# Minibinder design against a glucose-subfamily PTS IIA component

The target is the IIA component of a glucose-subfamily PTS system from Enterocloster.

Target sequence: MFNFGKIKCYAPVSGKVVDLKEVQDPLFSSRSIGDGVAVIPEDNVVCSPARGRIKLLFHTGHAFVVEADNGMEVMVHIGIDTVKGEGKGFYKLAAQGDRVEVGTPVVKVAFEELKDMDLTTIMIVMTQEKSWNVYPTGRERCTAGKTCLLQVR

Starting binder: SDFERLLRRAKRRFRVERYEEIESRTGPYVVIDVLSREGVRYSLVVLQQPGGFIVFIKSGKRWLPFSYEKTIDSAADYFREMVRRNEEERRRAR

Computed backbone of the complex, before any changes:
């Protein structure tokens, strides 16, 4: 009998939780690259949602991927349209290859440098097996590194 | 364009069953569905980002490792290599 524990993803940023279907970008809302959840940020520090290693941190700082210790890969994409800003307003607090814990700061966002951008932060869990499902926990609000937003089984 | 070049690269090795370029606020991306010579279906999603491309590959319900590639040719090379590895693994599992 196999008993796989639930895999958990914690809030990457504090704020208001939004269903992925409501994100104004079909790349995310169609789940073409995975399932997840989004947060309208109320704080400017984006942290690791899982214990693991930073597999990818974009040079621009607007997105990163954590490879969790259990093999789950989680992408955190900070905002919509933010790729066009070419790194303005994103300040890396960690480096690619770093070990991280849940809540380890990764990117600081300078809201004043990014006015008029939609900073909705998207968290996508890439499930690699048919039997794995992503379950949002149903929270309406979250605290970075403390609120569990997704359970994967 | 880069995506049209990717399509041409894919056609050299695979039967292309679907090709869609999609505008997105996050960046332009393309979805290319292919059938390999071994009869395996793959969905390739390539997202244009500053300085390169993110490559996502799905075989059935399983995502293969993604990559960040500096050029479209490198993205095409990565896709070919991941298909090769996946099909070798499938043969060994039989």
């Amino acid at each position: 009998m196999f008993n796989f524990g639930k895999i958990k993803c914690y809030a990457p940023v504090s704020g208001k939780v939004v269903d992925l279907k409501e994100v104004q970008d079909p790349l995310f809302s169609s789940r073409s690259i995975g399932d997840g959840v989004a947060v309208i940020p109320e704080d400017n520090v984006v942290c690791s949602p899982a214990r693991g290693r930073i597999k990818l941190l974009f040079h621009t700082g607007h997105a990163f991927v954590v490879e969790a210790d259990n093999g789950m890969e989680v992408m955190v994409h900070i905002g919509i349209d933010t790729v066009k800003g070419e790194g303005k307003g994103f300040y890396k607090l960690a480096a690619q290859g770093d070990r991280v814990e849940v809540g380890t700061p990764v990117v600081k966002v300078a809201f004043e440098e990014l006015k008029d951008m939609d900073l909705t932060t998207i968290m996508i869990v890439m499930t690699q097996e048919k039997s794995w499902n992503v379950y949002p926990t149903g929270r309406e609000r979250c605290t970075a590194g403390k609120t569990c937003l997704l359970q994967v089984r | 364009s880069d995506f049209e070049r990717l399509l041409r690269r894919a056609k050299r090795r695979f039967r292309v069953e679907r090709y869609e370029e999609i505008e997105s606020r996050t960046g332009p991306y393309v979805v290319i569905d292919v059938l390999s010579r071994e009869g395996v279906r793959y969905s390739l999603v390539v997202l244009q980002q500053p300085g390169g491309f993110i490559v996502f590959i799905k075989s059935g319900k399983r995502w293969l490792p993604f990559s960040y590639e500096k050029t479209i040719d490198s993205a095409a090379d990565y896709f070919r290599e991941m298909v090769r590895r996946n099909e070798e693994e499938r043969r060994r599992a039989r």

All structures and binding effects described here are inferred by computation, and none is observed experimentally.

## Loops facing target D81 and M126

Round 1 changes R to N at position 25, P to V at position 50 and K to Y at position 61. Binder R25 forms salt bridges with target D81 and D118, P50 rests on target T60 and V83, and K61 grazes target T127 and Q128. Predicted affinity falls, and the starting binder remains the parent sequence. No reliable binding mode emerges, so the loss cannot be traced to one change.

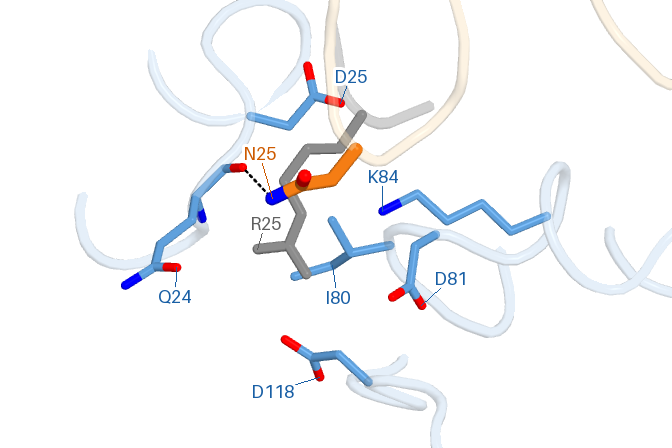
R to N at position 25 near target D25, D81 and D118, with the old side chain gray, the new one orange and target residues blue. These views use one predicted model apiece and draw its polar contacts as dashes; the text goes by what most predictions agree on, which may be fewer bonds.

Round 2 changes W to F at position 63, where the tryptophan lies against target S32, I33 and T127. The modelled interface improves greatly, and this becomes the parent sequence. F63 contacts target I33, G34 and M126 and makes a backbone-to-backbone hydrogen bond with T127. Elsewhere, binder V45 reaches target I33 and binder K61 bonds to target N133. The smaller ring probably lets the loop settle closer.

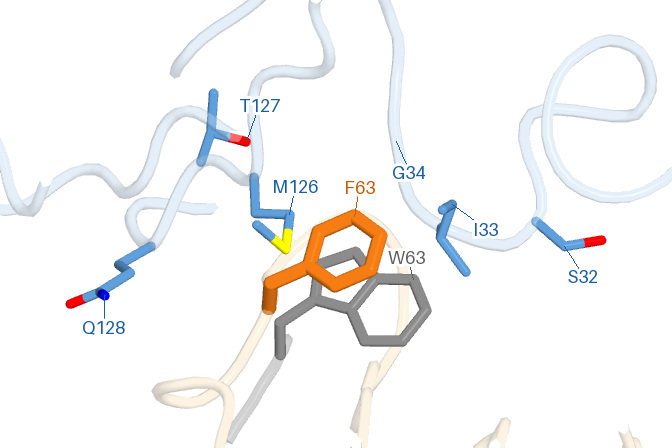
W to F at position 63, with target I33, G34, M126 and T127.

Round 3 changes R to N at position 25, Q to Y at position 49 and F to M at position 56. Binder R25 pairs with target D81, Q49 hydrogen-bonds to target H62, and F56 covers target I33, M75 and M126. The set is predicted to diminish binding sharply and is dropped. The complex is too uncertain to show which change matters.

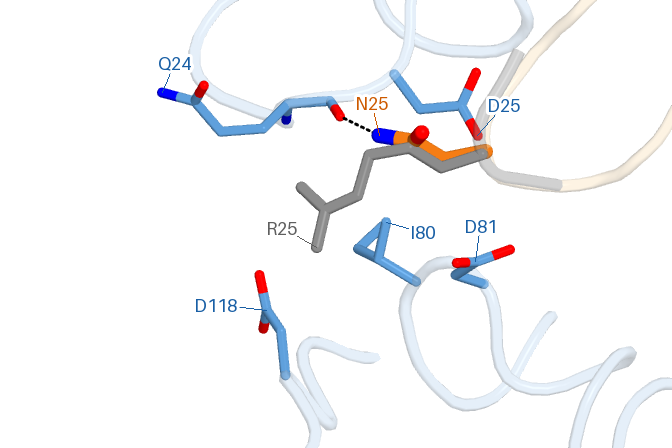
R to N at position 25, with target D25, I80 and D81.

Round 4 changes F to P at position 66. The phenylalanine lies among target K55, L56, V65 and E73, and its backbone hydrogen-bonds to K55 and E73. Predicted affinity falls steeply, so F66 stays. Proline only skims target V65, E73 and M126. It lacks both a large nonpolar ring and a backbone NH, which likely explains the lost packing and hydrogen bonds.

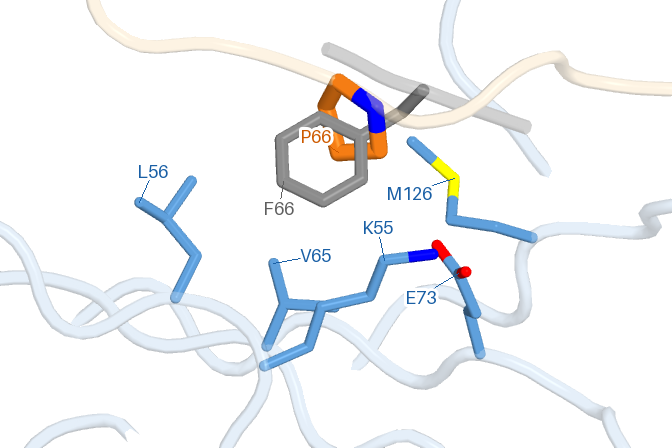
F to P at position 66, with target K55, L56, V65 and E73.

Round 5 changes I to F at position 22, R to E at position 25, L to A at position 47 and K to F at position 61. In that order, the old residues brush target P26, pair with D81, contact L27 and hydrogen-bond to N133. The variant underperforms badly in silico and is discarded. It has no dependable placement, though an acid facing target D81 and less nonpolar bulk beside target L27 are plausible liabilities.

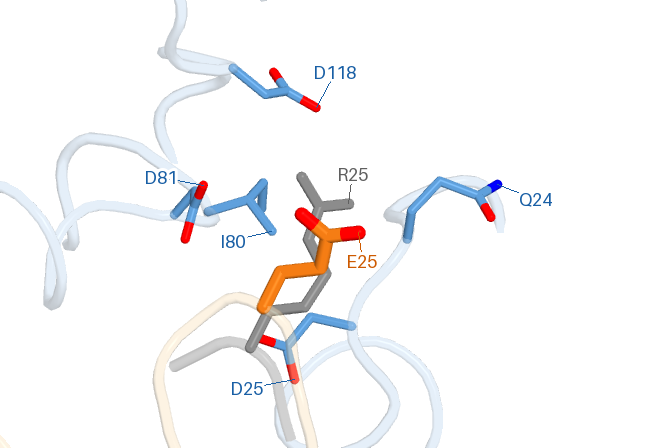
R to E at position 25, with target D25, D81 and D118.

## The binder's sheet and its flanking loops

Round 6 changes E to R at position 4, Q to H at position 49, F to W at position 56 and R to Q at position 62. Binder E4 has no lasting target contact, Q49 meets target F58 and H62, F56 covers target I33, M75 and M126, and R62 lies along target Q128 and K130. The combination is predicted to boost binding and becomes the parent sequence.

Binder H49 keeps the hydrogen bond to target H62 and also reaches V83. W56 and Q62 retain their predecessors' partners, while R4 stays off the interface. The larger ring at 56 may fill its patch better, and glutamine removes a positive charge beside target K130, but this round cannot apportion the credit.

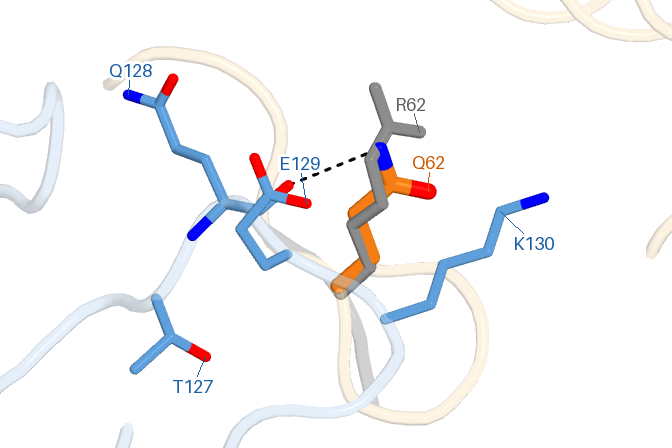
R to Q at position 62, with target Q128, E129 and K130.

Round 7 changes T to N at position 26, L to V at position 47, H to W at position 49 and Y to W at position 68. Binder T26 hydrogen-bonds to target D25, L47 touches target L27, H49 bonds to target H62, and Y68 rests on target L56 and F58. The modelled interface deteriorates markedly, and none is kept. N26 newly reaches target F28 and I80, while V47 and W68 keep the same partners. W49 spreads onto target A63 and H77 but loses the bond to H62, and binder Q62 loses its bond to target Q128. The added packing may not repay these polar losses.

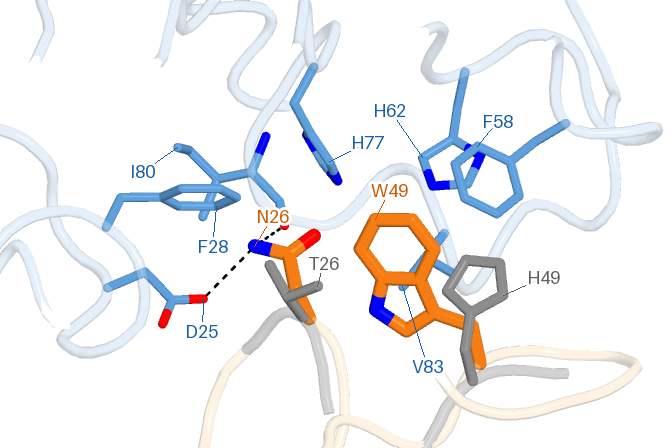
T to N at position 26 and H to W at position 49, with target D25, F58, H62 and I80.

Round 8 changes Y to H at position 29. The tyrosine leans on target L27 and hydrogen-bonds to the backbone of P26 and L27. This is predicted to be very harmful, and Y29 is retained. Histidine still touches target L27 but loses the hydrogen bonds, probably because it cannot reach as far as the tyrosine hydroxyl. Binder H49 also loses its hold on target F58 and H62, suggesting a wider shift.

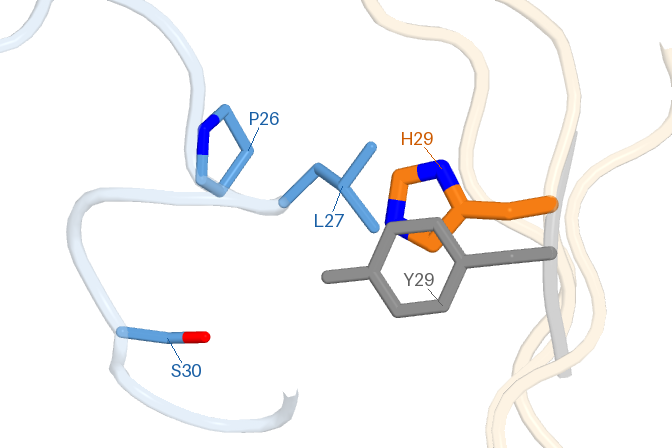
Y to H at position 29, with target P26, L27 and S30.

Round 9 changes E to K at position 23, R to F at position 25, Y to E at position 29 and F to Y at position 66. Binder E23 grazes target P26, R25 pairs with target D81, Y29 holds target P26 and L27, and F66 now contacts target L56, V65, M75 and M126. Predicted affinity falls heavily, and the set is abandoned. No credible complex results. Given round 8, removing Y29 is a likely contributor.

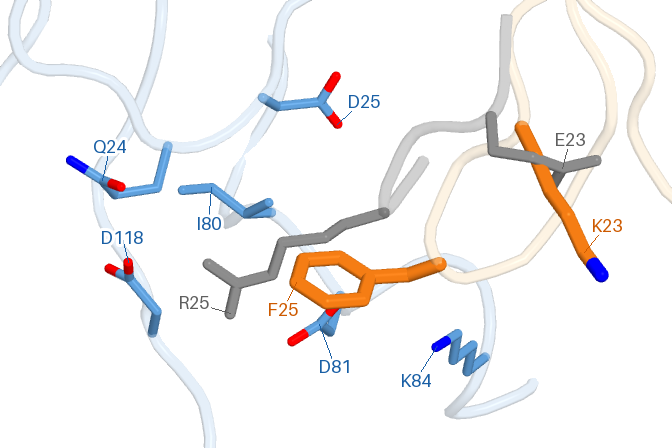
R to F at position 25 and E to K at position 23, laid onto the parent's pose near target D25 and D81.

Round 10 changes F to E at position 66, whose ring sits against target L56, V65, M75 and M126. The variant underperforms by a wide margin in silico, leaving F66 in place. Its position on the target is unresolved. A carboxylate presumably suits neither this nonpolar patch nor nearby target E73. Like proline, glutamate removes the ring, which points to a need for hydrophobic bulk.

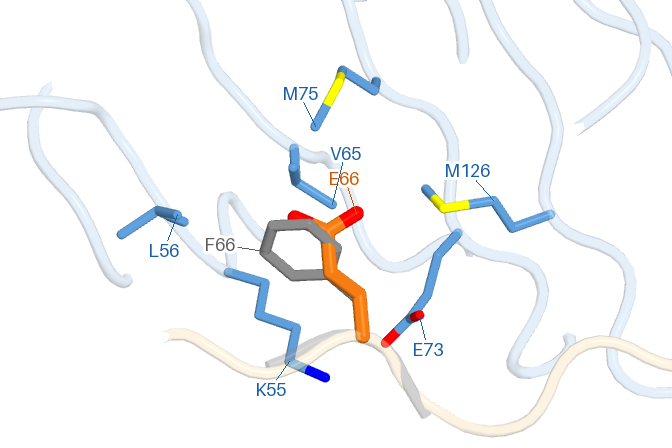
F to E at position 66, laid onto the parent's pose near target L56, V65, E73 and M75.

Round 11 changes W to F at position 56, where the indole spans target I33, M75 and M126. The reversal is predicted to diminish binding greatly, so W56 stays. Phenylalanine keeps target I33 and M126, but both it and binder F66 lose contact with M75. Although earlier parents accommodate phenylalanine, the larger ring appears important in this background, supporting a role for it in round 6.

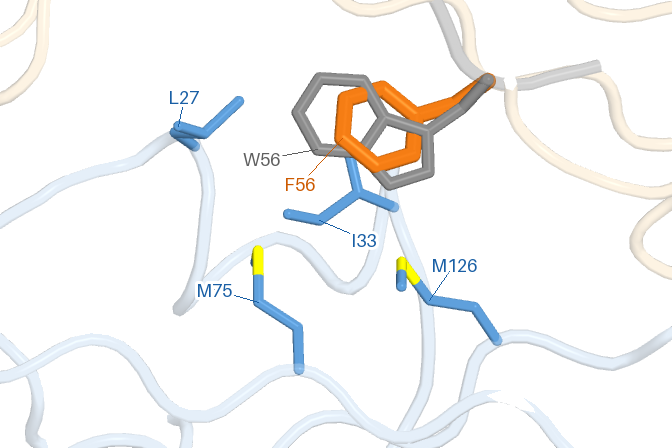
W to F at position 56, with target I33, M75 and M126.

## Contacts around target D25 and F58

Round 12 changes S to F at position 24, R to H at position 25 and L to F at position 64. Binder S24 hydrogen-bonds to target D25, R25 meets target D25, I80 and D81, and L64 is in marginal contact with target E73. The modelled interface deteriorates severely, and the parent sequence stands. No trustworthy arrangement is found, although swapping a small hydroxyl for a bulky ring beside target D25 could be costly.

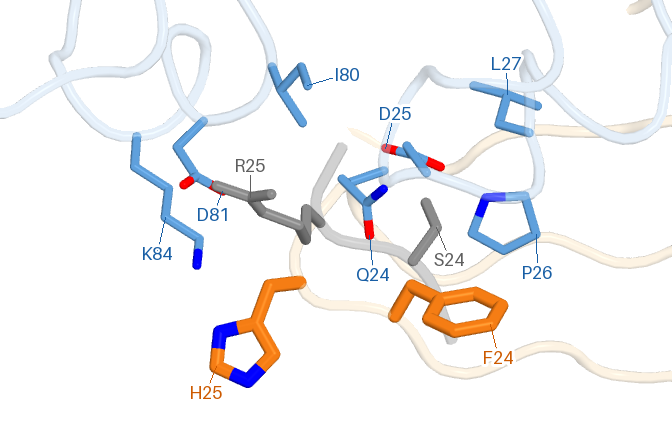
R to H at position 25 and S to F at position 24, laid onto the parent's pose near target D25, P26 and D81.

Round 13 changes Y to F at position 68, which rests on target L56 and F58. The change is predicted to be harmless but offers no clear gain, and Y68 is kept. Phenylalanine has the same partners, suggesting that the hydroxyl contributes little.

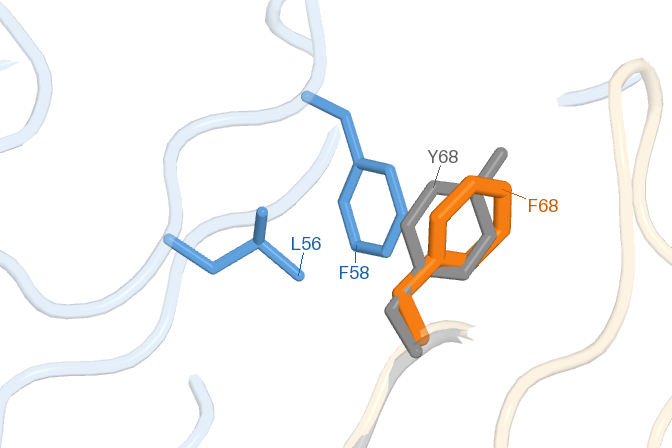
Y to F at position 68, with target L56 and F58.

Round 14 changes E to R at position 23, R to L at position 25, I to V at position 54 and R to S at position 90. Binder E23 brushes target P26, R25 forms its salt bridge with target D81, I54 touches target F58, and R90 sits near the like charge of target K130. Predicted affinity is about level, and the parent sequence is unchanged.

Binder L25 keeps the backbone bond to target D25 and the packing on I80 and D81, so the salt bridge is dispensable in this combination. V54 still meets target F58, R23 has no lasting contact, and H49 loses its bond to target H62. S90 removes a likely repulsion, which may offset the losses.

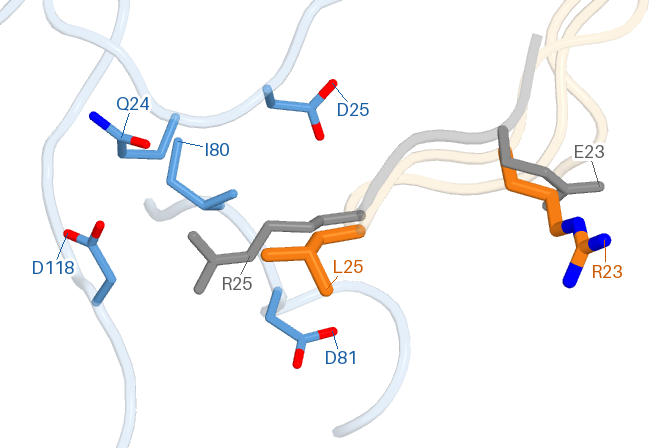
R to L at position 25 and E to R at position 23, with target D25, I80 and D81.

Round 15 changes P to L at position 50, I to L at position 54 and K to R at position 58. Binder P50 touches target V83, I54 contacts target F58, and K58 only skirts target R31 and S32. The variant outperforms the parent sequence in silico and replaces it. L50 extends across target F58, T60 and V83, L54 stays on F58, and binder R58 hydrogen-bonds to the backbone of target R31. Broader nonpolar coverage and the new bond could both help, but neither is tested alone.

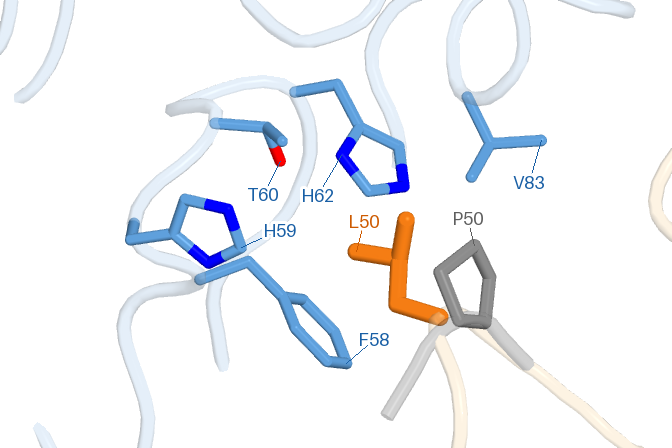
P to L at position 50, with target F58, T60 and V83.

Round 16 changes R to H at position 25, R to L at position 58 and L to A at position 64. Binder R25 pairs with target D81, R58 bonds to the backbone of target R31, and L64 grazes target E73. Together these are predicted to be very harmful and are not adopted. The binding mode is uncertain. Leucine cannot supply the side-chain bond of R58, but its share of the loss is unknown.

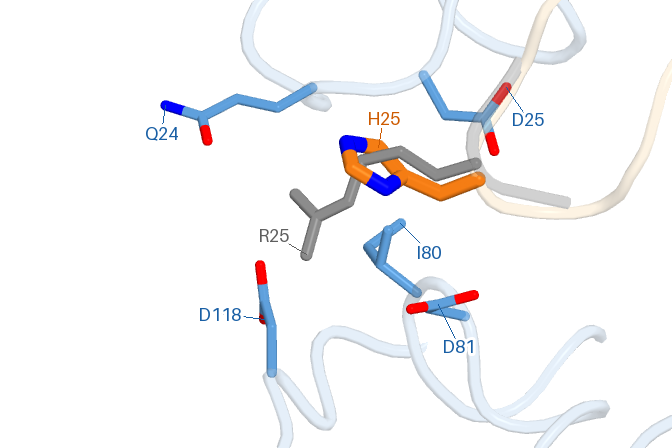
R to H at position 25, with target D25, I80 and D81.

## The whole interface

The best design comes from round 15 and carries the changes of rounds 2, 6 and 15. Its interface is modelled with confidence, and its predicted affinity is far above that of the starting binder.

Final binder: SDFRRLLRRAKRRFRVERYEEIESRTGPYVVIDVLSREGVRYSLVVLQHLGGFLVWIRSGKQFLPFSYEKTIDSAADYFREMVRRNEEERRRAR

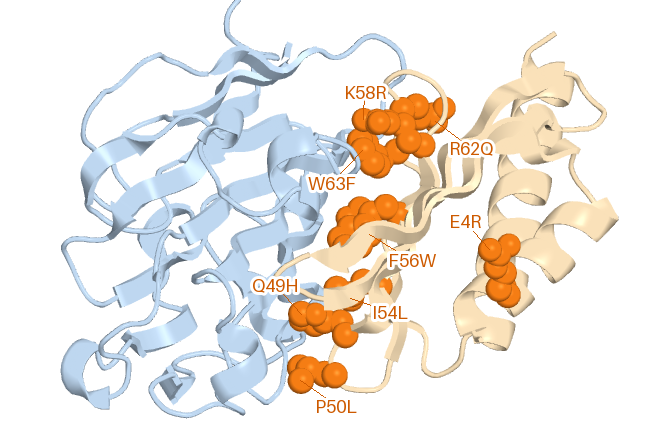
The final complex, with the target pale blue, the binder pale orange and side chains that differ from the start as orange spheres.

The predictions favor aromatic binder residues sized to the target's nonpolar surface: tryptophan at 56 over I33, M75 and M126, the smaller phenylalanine at 63 beside G34, and phenylalanine at 66 against L56 and V65. They also favor tyrosine at 29, which reaches the backbone of target P26 and L27. Single changes support each of these choices.

With less direct support, they favor leucines at binder positions 50 and 54 around target F58, with either tyrosine or phenylalanine at 68. Polar partners complete the interface: binder S24 and T26 for target D25, H49 for target H62, R58 for the target R31 backbone, and K61 and Q62 for the target's T127 to N133 stretch. Arginine at binder position 25 suits target D81, though leucine is tolerated in one combination. The other replacements there occur only in poorly performing combinations.

The predictions argue most clearly against proline or an acid at binder position 66, a smaller ring at 29 or 56, and tryptophan at 63.